Target, an anti-sigma factor antagonist from Actinomycetota: MDGPSVNFELADHEVDEVTHVIELAGEVDLYTAPEFKERLVGLIEGGKRRLVVDLTRTTFIDSTTLGVLVGGVKRLRPLGGALALVCRDPNITKIFEITGLDRVFPIYATRTEALAGVSSAAT

Starting nanobody (VHH), numbered sequentially rather than by an antibody scheme: QLQLVESGGGLVQAGGSMRLSCAASGSISNYIVGWHRQAPGKQRELVAAIIGGGGAADDSVKGRFTISRDNTKNTVYLQMNSLKVEDTAVYYCARLGLGINGYDYWGQGTQVTVSS

The two are predicted to dock like this:
Amino acid sequence: MDGPSVNFELADHEVDEVTHVIELAGEVDLYTAPEFKERLVGLIEGGKRRLVVDLTRTTFIDSTTLGVLVGGVKRLRPLGGALALVCRDPNITKIFEITGLDRVFPIYATRTEALAGVSSAAT
Amino acid sequence: QLQLVESGGGLVQAGGSMRLSCAASGSISNYIVGWHRQAPGKQRELVAAIIGGGGAADDSVKGRFTISRDNTKNTVYLQMNSLKVEDTAVYYCARLGLGINGYDYWGQGTQVTVSS
């Protein structure tokens, strides 16, 4: 076993020409975040501008993973794009509130709300 | 298997200071770590969190509580100043994760009692 994150899963699907959903499951940490980063950057470089990252099935994230998300926002901003998260865990949303990360990327309880959010925020 | 042990609690007079420690059995440099507290009859609440090199405290304790991390000692600290009676609670540290069941790594808790 090369890494501790044995339950990590990443799936993604296109919603339309510029909109994409990335689903993460399990533990996203130092060992698995590079795969997530590669896919996220590849989607942006491939023309996606409205991204939803769904954390509903994620059991753990660390500061490396948050760095990938912030990096995604920074890449999308000059392109007029937007990135939103799906997360229902009130402990996680409180952490974002306390640290100010909720001002970096919006967090929605459902995928439907997040998709609406990135559509209205993107220019 | 990460284990977290809180220490440093006890009895303190209002206006006093206290530092809590959360010692980890392994590296915590990449973790999101939070200090929570649970007063009698209340739900557990997050009072401070540290992400990477940056920590912040909830507005209810802002200016009085400071969270920090020493990666060489695998320890997260909560410095509590200007303590008030309403700060009386059991304090817990946790590595925070996402999930329905909330299986984060939690410590056993340390009691802080602030007397008037």
């Amino acid at each position: 076993m090369d890494g501790p994150s044995v339950n990590f899963e990443l799936a993604d699907h296109e919603v339309d020409e510029v909109t994409h959903v990335i689903e993460l499951a399990g533990e996203v940490d130092l060992y698995t975040a590079p795969e997530f980063k590669e896919r996220l950057v590849g989607l942006i470089e491939g023309g996606k501008r409205r991204l939803v990252v769904d954390l509903t099935r994620t059991t753990f994230i660390d500061s490396t993973t948050l760095g990938v998300l912030v990096g995604g926002v920074k890449r999308l901003r000059p392109l007029g794009g937007a990135l939103a998260l799906v997360c229902r865990d009130p402990n996680i949303t409180k952490i974002f509130e306390i640290t100010g990360l909720d001002r970096v990327f919006p967090i929605y309880a459902t995928r439907t709300e997040a998709l609406a959010g990135v559509s209205s925020a993107a220019t | 298997q990460l284990q977290l042990v809180e220490s440093g609690g006890g009895l303190v007079q209002a206006g006093g200071s206290m530092r809590l420690s959360c010692a980890a059995s392994g590296s915590i440099s990449n973790y999101i770590v939070g200090w929570h507290r649970q007063a009698p009859g209340k739900q557990r609440e997050l009072v401070a969190a540290i992400i990477g090199g940056g920590g912040a405290a909830d507005d209810s304790v802002k200016g009085r509580f400071t969270i920090s991390r020493d990666n060489t000692k695998n320890t997260v600290y909560l410095q509590m100043n200007s303590l008030k009676v309403e700060d009386t609670a059991v304090y817990y540290c946790a590595r925070l994760g996402l999930g329905i069941n909330g299986y984060d790594y939690w410590g056993q808790g340390t009691q802080v009692t602030v007397s008037s």

The site on the target comprised a loop carrying T59, F60, I61 and D62, and a helical surface carrying S63, L66, K94, I95, I98 and T99. The binder's CDR1 lay against target residues 60 to 66, CDR2 and framework residue L46 covered the largely hydrophobic patch around target I95, and CDR3 reached the loop. All structures and binding outcomes here were computed, and none was measured.

The first mutant, N30A+I32L in CDR1, was a much poorer predicted binder than the starting design. Binder N30 had hydrogen-bonded through its backbone to target S63, while I32 had rested against target I61, D62, L66 and I95. The mutant could not be placed reliably, and the starting sequence remained the working design.

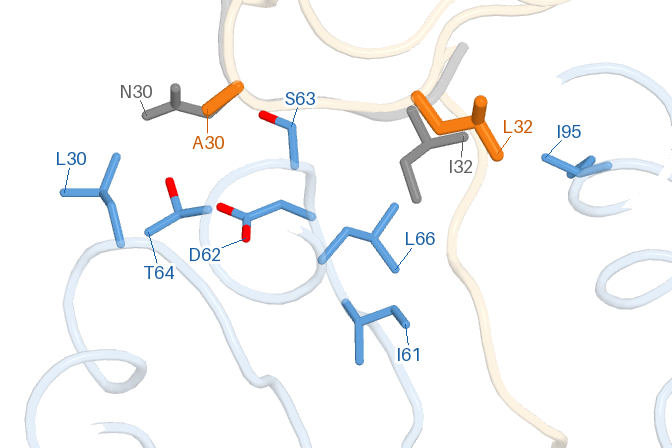
N30A+I32L near target D62, S63 and L66, with old side chains in gray, new ones in orange and target residues in blue. Dashes in these pictures mark polar contacts in a single prediction; the text follows the consensus of the predictions, so the two can differ.

I32L alone decreased predicted affinity, again without a dependable pose. Leucine is as hydrophobic as isoleucine but branches farther from the backbone, so shape probably mattered beside target L66 and I95. The milder loss suggested that N30A had added to the damage in the double mutant.

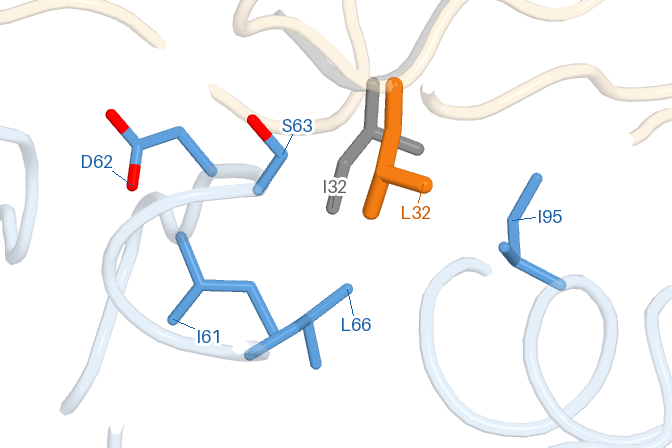
I32L beside target I61, D62, L66 and I95.

A49D+R95P was computed to be strongly unfavorable. Binder A49 in CDR2 had touched target I95, and R95 in CDR3 had lain against target F60. No trustworthy complex emerged; a charge against the hydrophobic patch or a proline at the base of CDR3 could have been responsible.

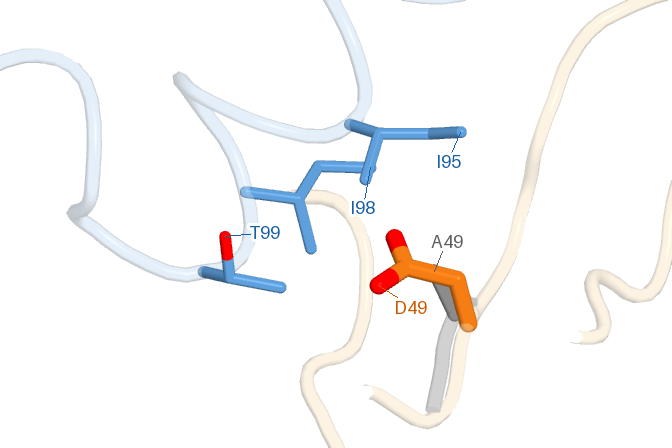
A49D, overlaid on the earlier pose, near target I95, I98 and T99.

Predicted affinity decreased sharply with I51A. This CDR2 isoleucine had spanned target S63, L66, I95 and T99. The mutant's pose was uncertain, but a methyl group was probably too small to bridge those residues.

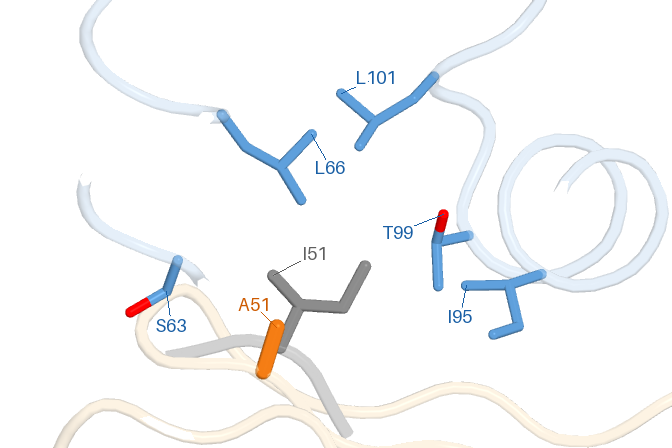
I51A, overlaid on the earlier pose, facing target S63, L66, I95 and T99.

G52S+A56L, both in CDR2, was predicted to be deleterious. Binder G52 had grazed target S63, and A56 had sat against target I98 and T99. Both mutations added bulk and may have crowded the interface, although no reliable pose was available to show it.

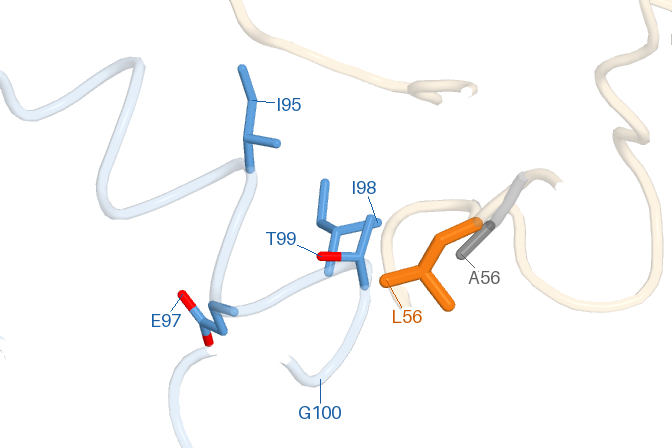
A56L, overlaid on the earlier pose, beside target I98 and T99.

I51L gave a far poorer predicted binder, with no well-defined complex. Leucine preserved the size and hydrophobicity of the original side chain, so the space between target L66, I95 and T99 seemed to require the particular shape of isoleucine.

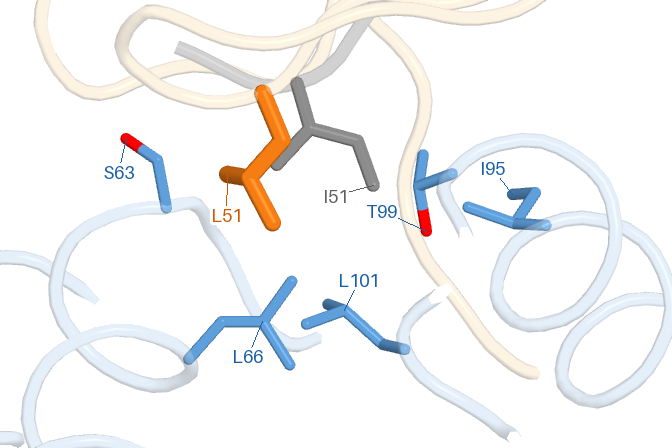
I51L among target S63, L66, I95 and T99.

I51Y+D58Y was predicted to be highly deleterious. It put a large aromatic ring where I51 had fitted, and removed the CDR2 aspartate that had formed a salt bridge with target K94 and touched target I98. The binding mode was unresolved, and the two effects could not be separated.

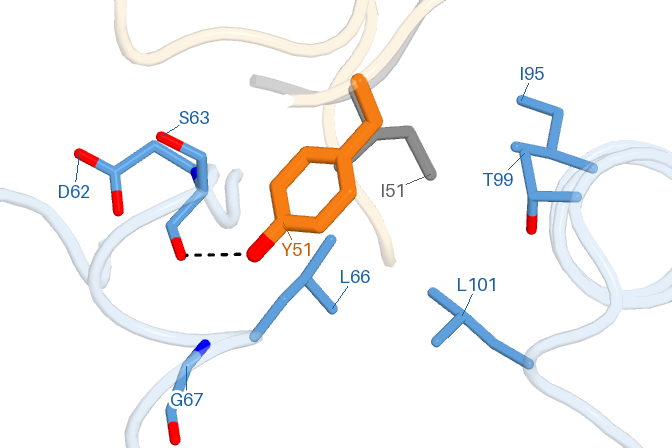
I51Y near target S63, L66, I95 and T99.

With G97R in CDR3, predicted affinity increased greatly. The glycine had only brushed target T59 and F60, whereas arginine lay against F60 and formed a salt bridge with target E27. Its long aliphatic stem and charged tip appeared well suited to an aromatic ring with an acid nearby. Binder L96 also gained contact with target N91, and L98 and G99 with target D89, while I32 lost target I61. This mutant became the working design.

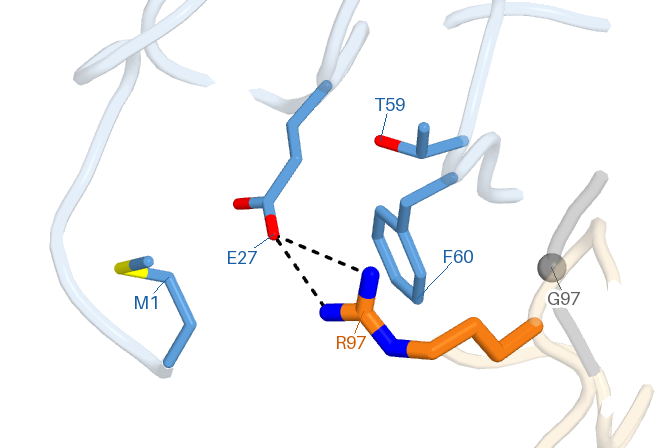
G97R with target E27, T59 and F60.

A56G was predicted to be neutral and was not kept. Packing against target I98 and T99 dwindled, and binder L98 lost contact with target D89, so the alanine methyl apparently contributed little.

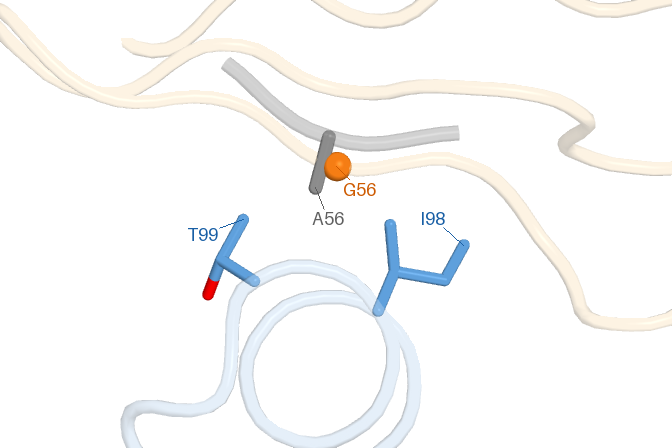
A56G next to target I98 and T99.

N30T+A56G+I100N was a better predicted binder and became the working design. Binder T30 kept the backbone hydrogen bonds to target S63 and leaned on target T64 instead of D62, while I32 regained target I61. Position 100 in CDR3 made no persistent contact before or after. Since A56G alone had been neutral, N30T was a plausible contributor, but it was not isolated.

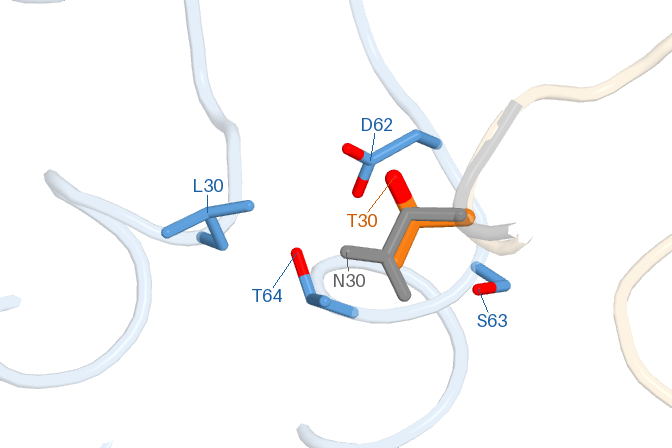
N30T beside target D62, S63 and T64.

G54I+L98P left predicted affinity essentially unchanged and was not carried forward. In CDR2, I54 just reached target L66, T99 and L101, where glycine had made no lasting contact. In CDR3, proline, which has no amide hydrogen, gave up the backbone hydrogen bond to target T59 and traded contact with target T58 for F60.

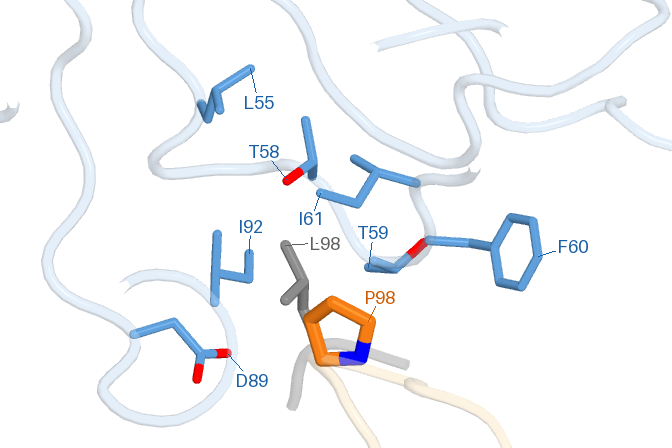
L98P near target T58, T59, F60 and I92.

I32Y+R97V+G99F was computed to be very unfavorable and could not be positioned with confidence. Valine could not reproduce the salt bridge from binder R97 to target E27. Aromatic rings may also have been too large at position 32, against target I61, D62 and I95, or at position 99, near target D89.

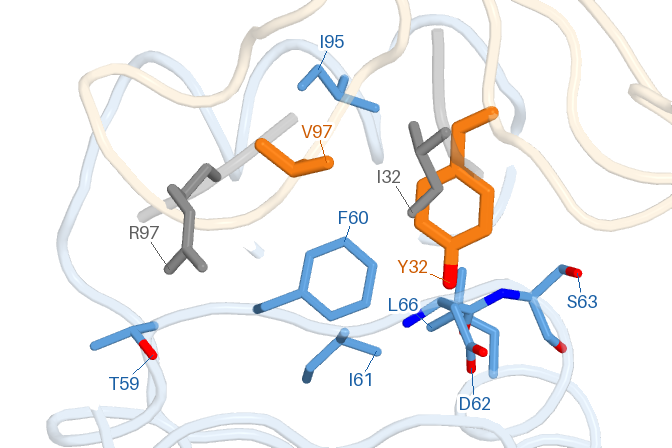
I32Y and R97V with target F60, I61, D62 and I95.

T30N+Y103S decreased predicted affinity markedly. The restored asparagine kept its backbone bonds to target S63 but lacked the contact with target T64, and serine in CDR3 lost the packing of Y103 against target N91. Either loss may have mattered, and new contacts from binder I32 to target L66 and from L46 to target K94 did not compensate.

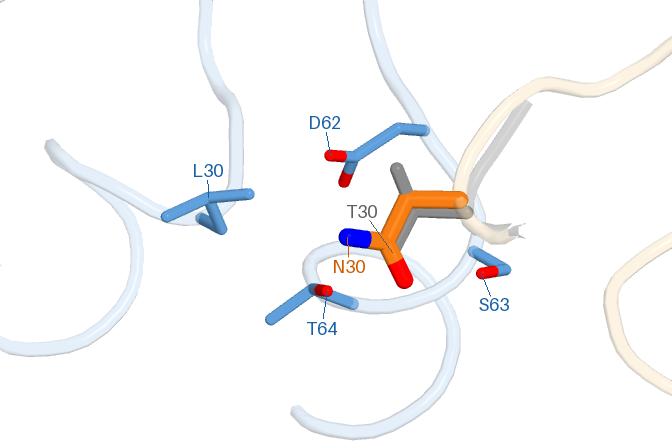
T30N beside target D62, S63 and T64.

L98P on its own was predicted to be neutral, so the working design kept leucine. Proline still touched target T59 and I92, and its new contact with target F60 may have offset losing target T58 and the backbone hydrogen bond.

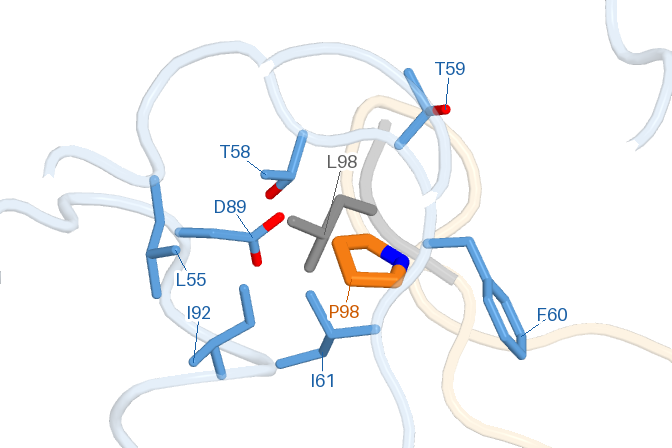
L98P against target T58, T59, F60 and I92.

A57M+L98S was computed to be favorable and became the working design. Position 57 in CDR2 only skimmed target I98 with either side chain. Binder S98 retained the backbone bond to target T59, hydrogen-bonded to target T58 and nestled along the loop through target I61. Binder G99 and N100 gained backbone hydrogen bonds to target T58 and D89, respectively, and I32 exchanged target I61 for L66. A small polar residue plausibly let CDR3 settle closer, though a contribution from M57 could not be excluded.

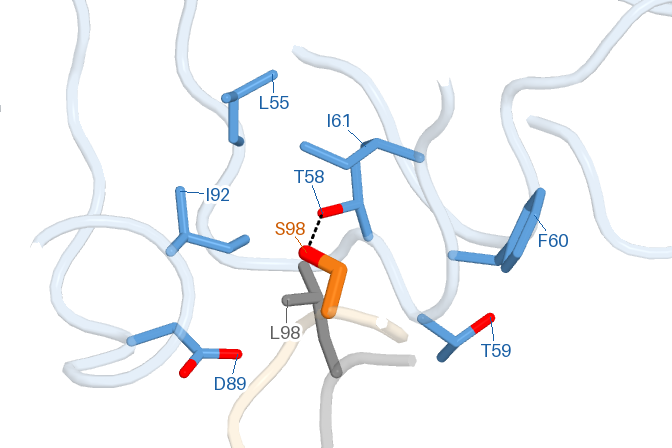
L98S along target T58, T59, F60 and I61.

Y31H+R95K+S98D was a much poorer predicted binder. In CDR1, H31 still met target F60, but K95 in CDR3 hardly reached it. Binder D98 kept the hydrogen bonds to target T58 and T59, yet the unchanged R97 lost both its salt bridge to target E27 and its bond to the target T59 backbone. A new acid near target D89, or weaker packing around F60, may have shifted CDR3.

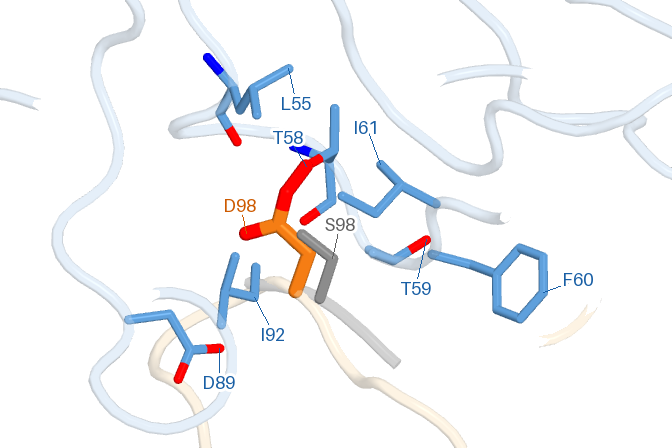
S98D near target T58, T59, D89 and I92.

I51A+R97G+S98D was predicted to be severely deleterious and yielded no credible pose. It combined an already damaging truncation at binder position 51 with removal of the arginine that had paired with target E27. Those mutations could have accounted for the result, leaving the effect of S98D unknown.

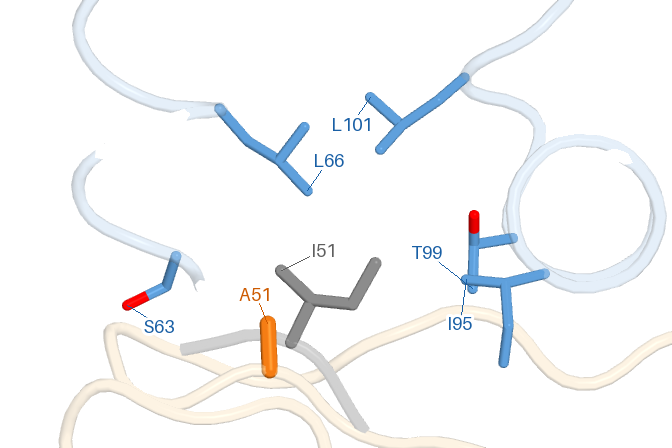
I51A, overlaid on the earlier pose, near target L66, I95 and T99.

Predicted affinity decreased steeply with I51A+G52L+N100S. Binder A51 lost target I95 and T99 and scarcely reached target S63 and L66. Binder L52 packed against target S63 and made a backbone hydrogen bond to it, but apparently could not replace the isoleucine. In CDR3, position 100 lost its bond to target D89, G99 its bond to target T58, and S98 its contact with target I61.

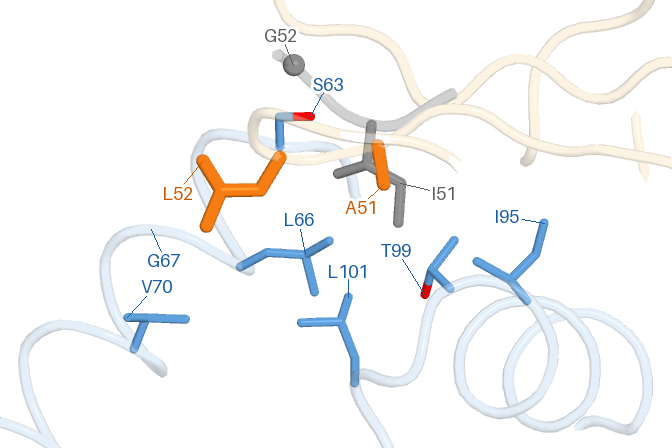
I51A and G52L with target S63, L66, I95 and T99.

The best design overall carried N30T+A56G+A57M+G97R+L98S+I100N and was a far better predicted binder than the start, with a confidently modelled interface.

Final sequence: QLQLVESGGGLVQAGGSMRLSCAASGSISTYIVGWHRQAPGKQRELVAAIIGGGGGMDDSVKGRFTISRDNTKNTVYLQMNSLKVEDTAVYYCARLRSGNNGYDYWGQGTQVTVSS

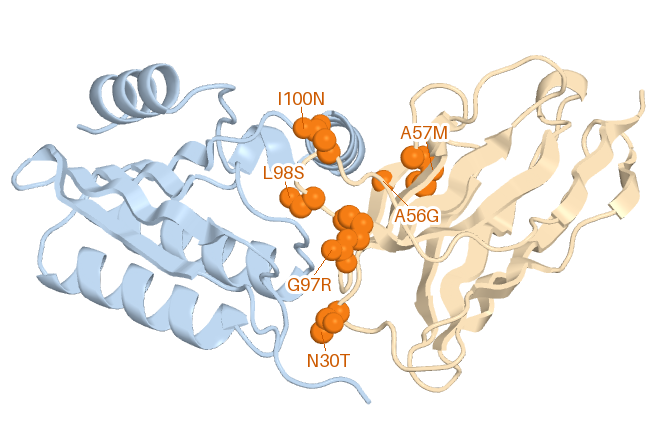
The final complex, with the target in pale blue, the binder in pale orange and side chains that differ from the start as orange spheres.

On the target's hydrophobic patch around L66 and I95, the predictions favored isoleucine at binder positions 32 and 51, accompanied by L46 and L96. Along the target loop, they favored arginine at binder position 97, reaching across target F60 to E27, and a design with serine at 98, whose CDR3 backbone hydrogen-bonded to target T58, T59 and D89. The preferred interface also placed binder T30 at target S63 and T64, Y31 and R95 on target F60, Y103 on target N91 and D58 opposite target K94, although none of these was tested alone. Binder position 56 tolerated glycine, and 98 tolerated proline. The predictions argued most clearly against shrinking I51 or replacing either isoleucine, even with leucine, and every mutant that lost the salt bridge to target E27 was a much poorer predicted binder.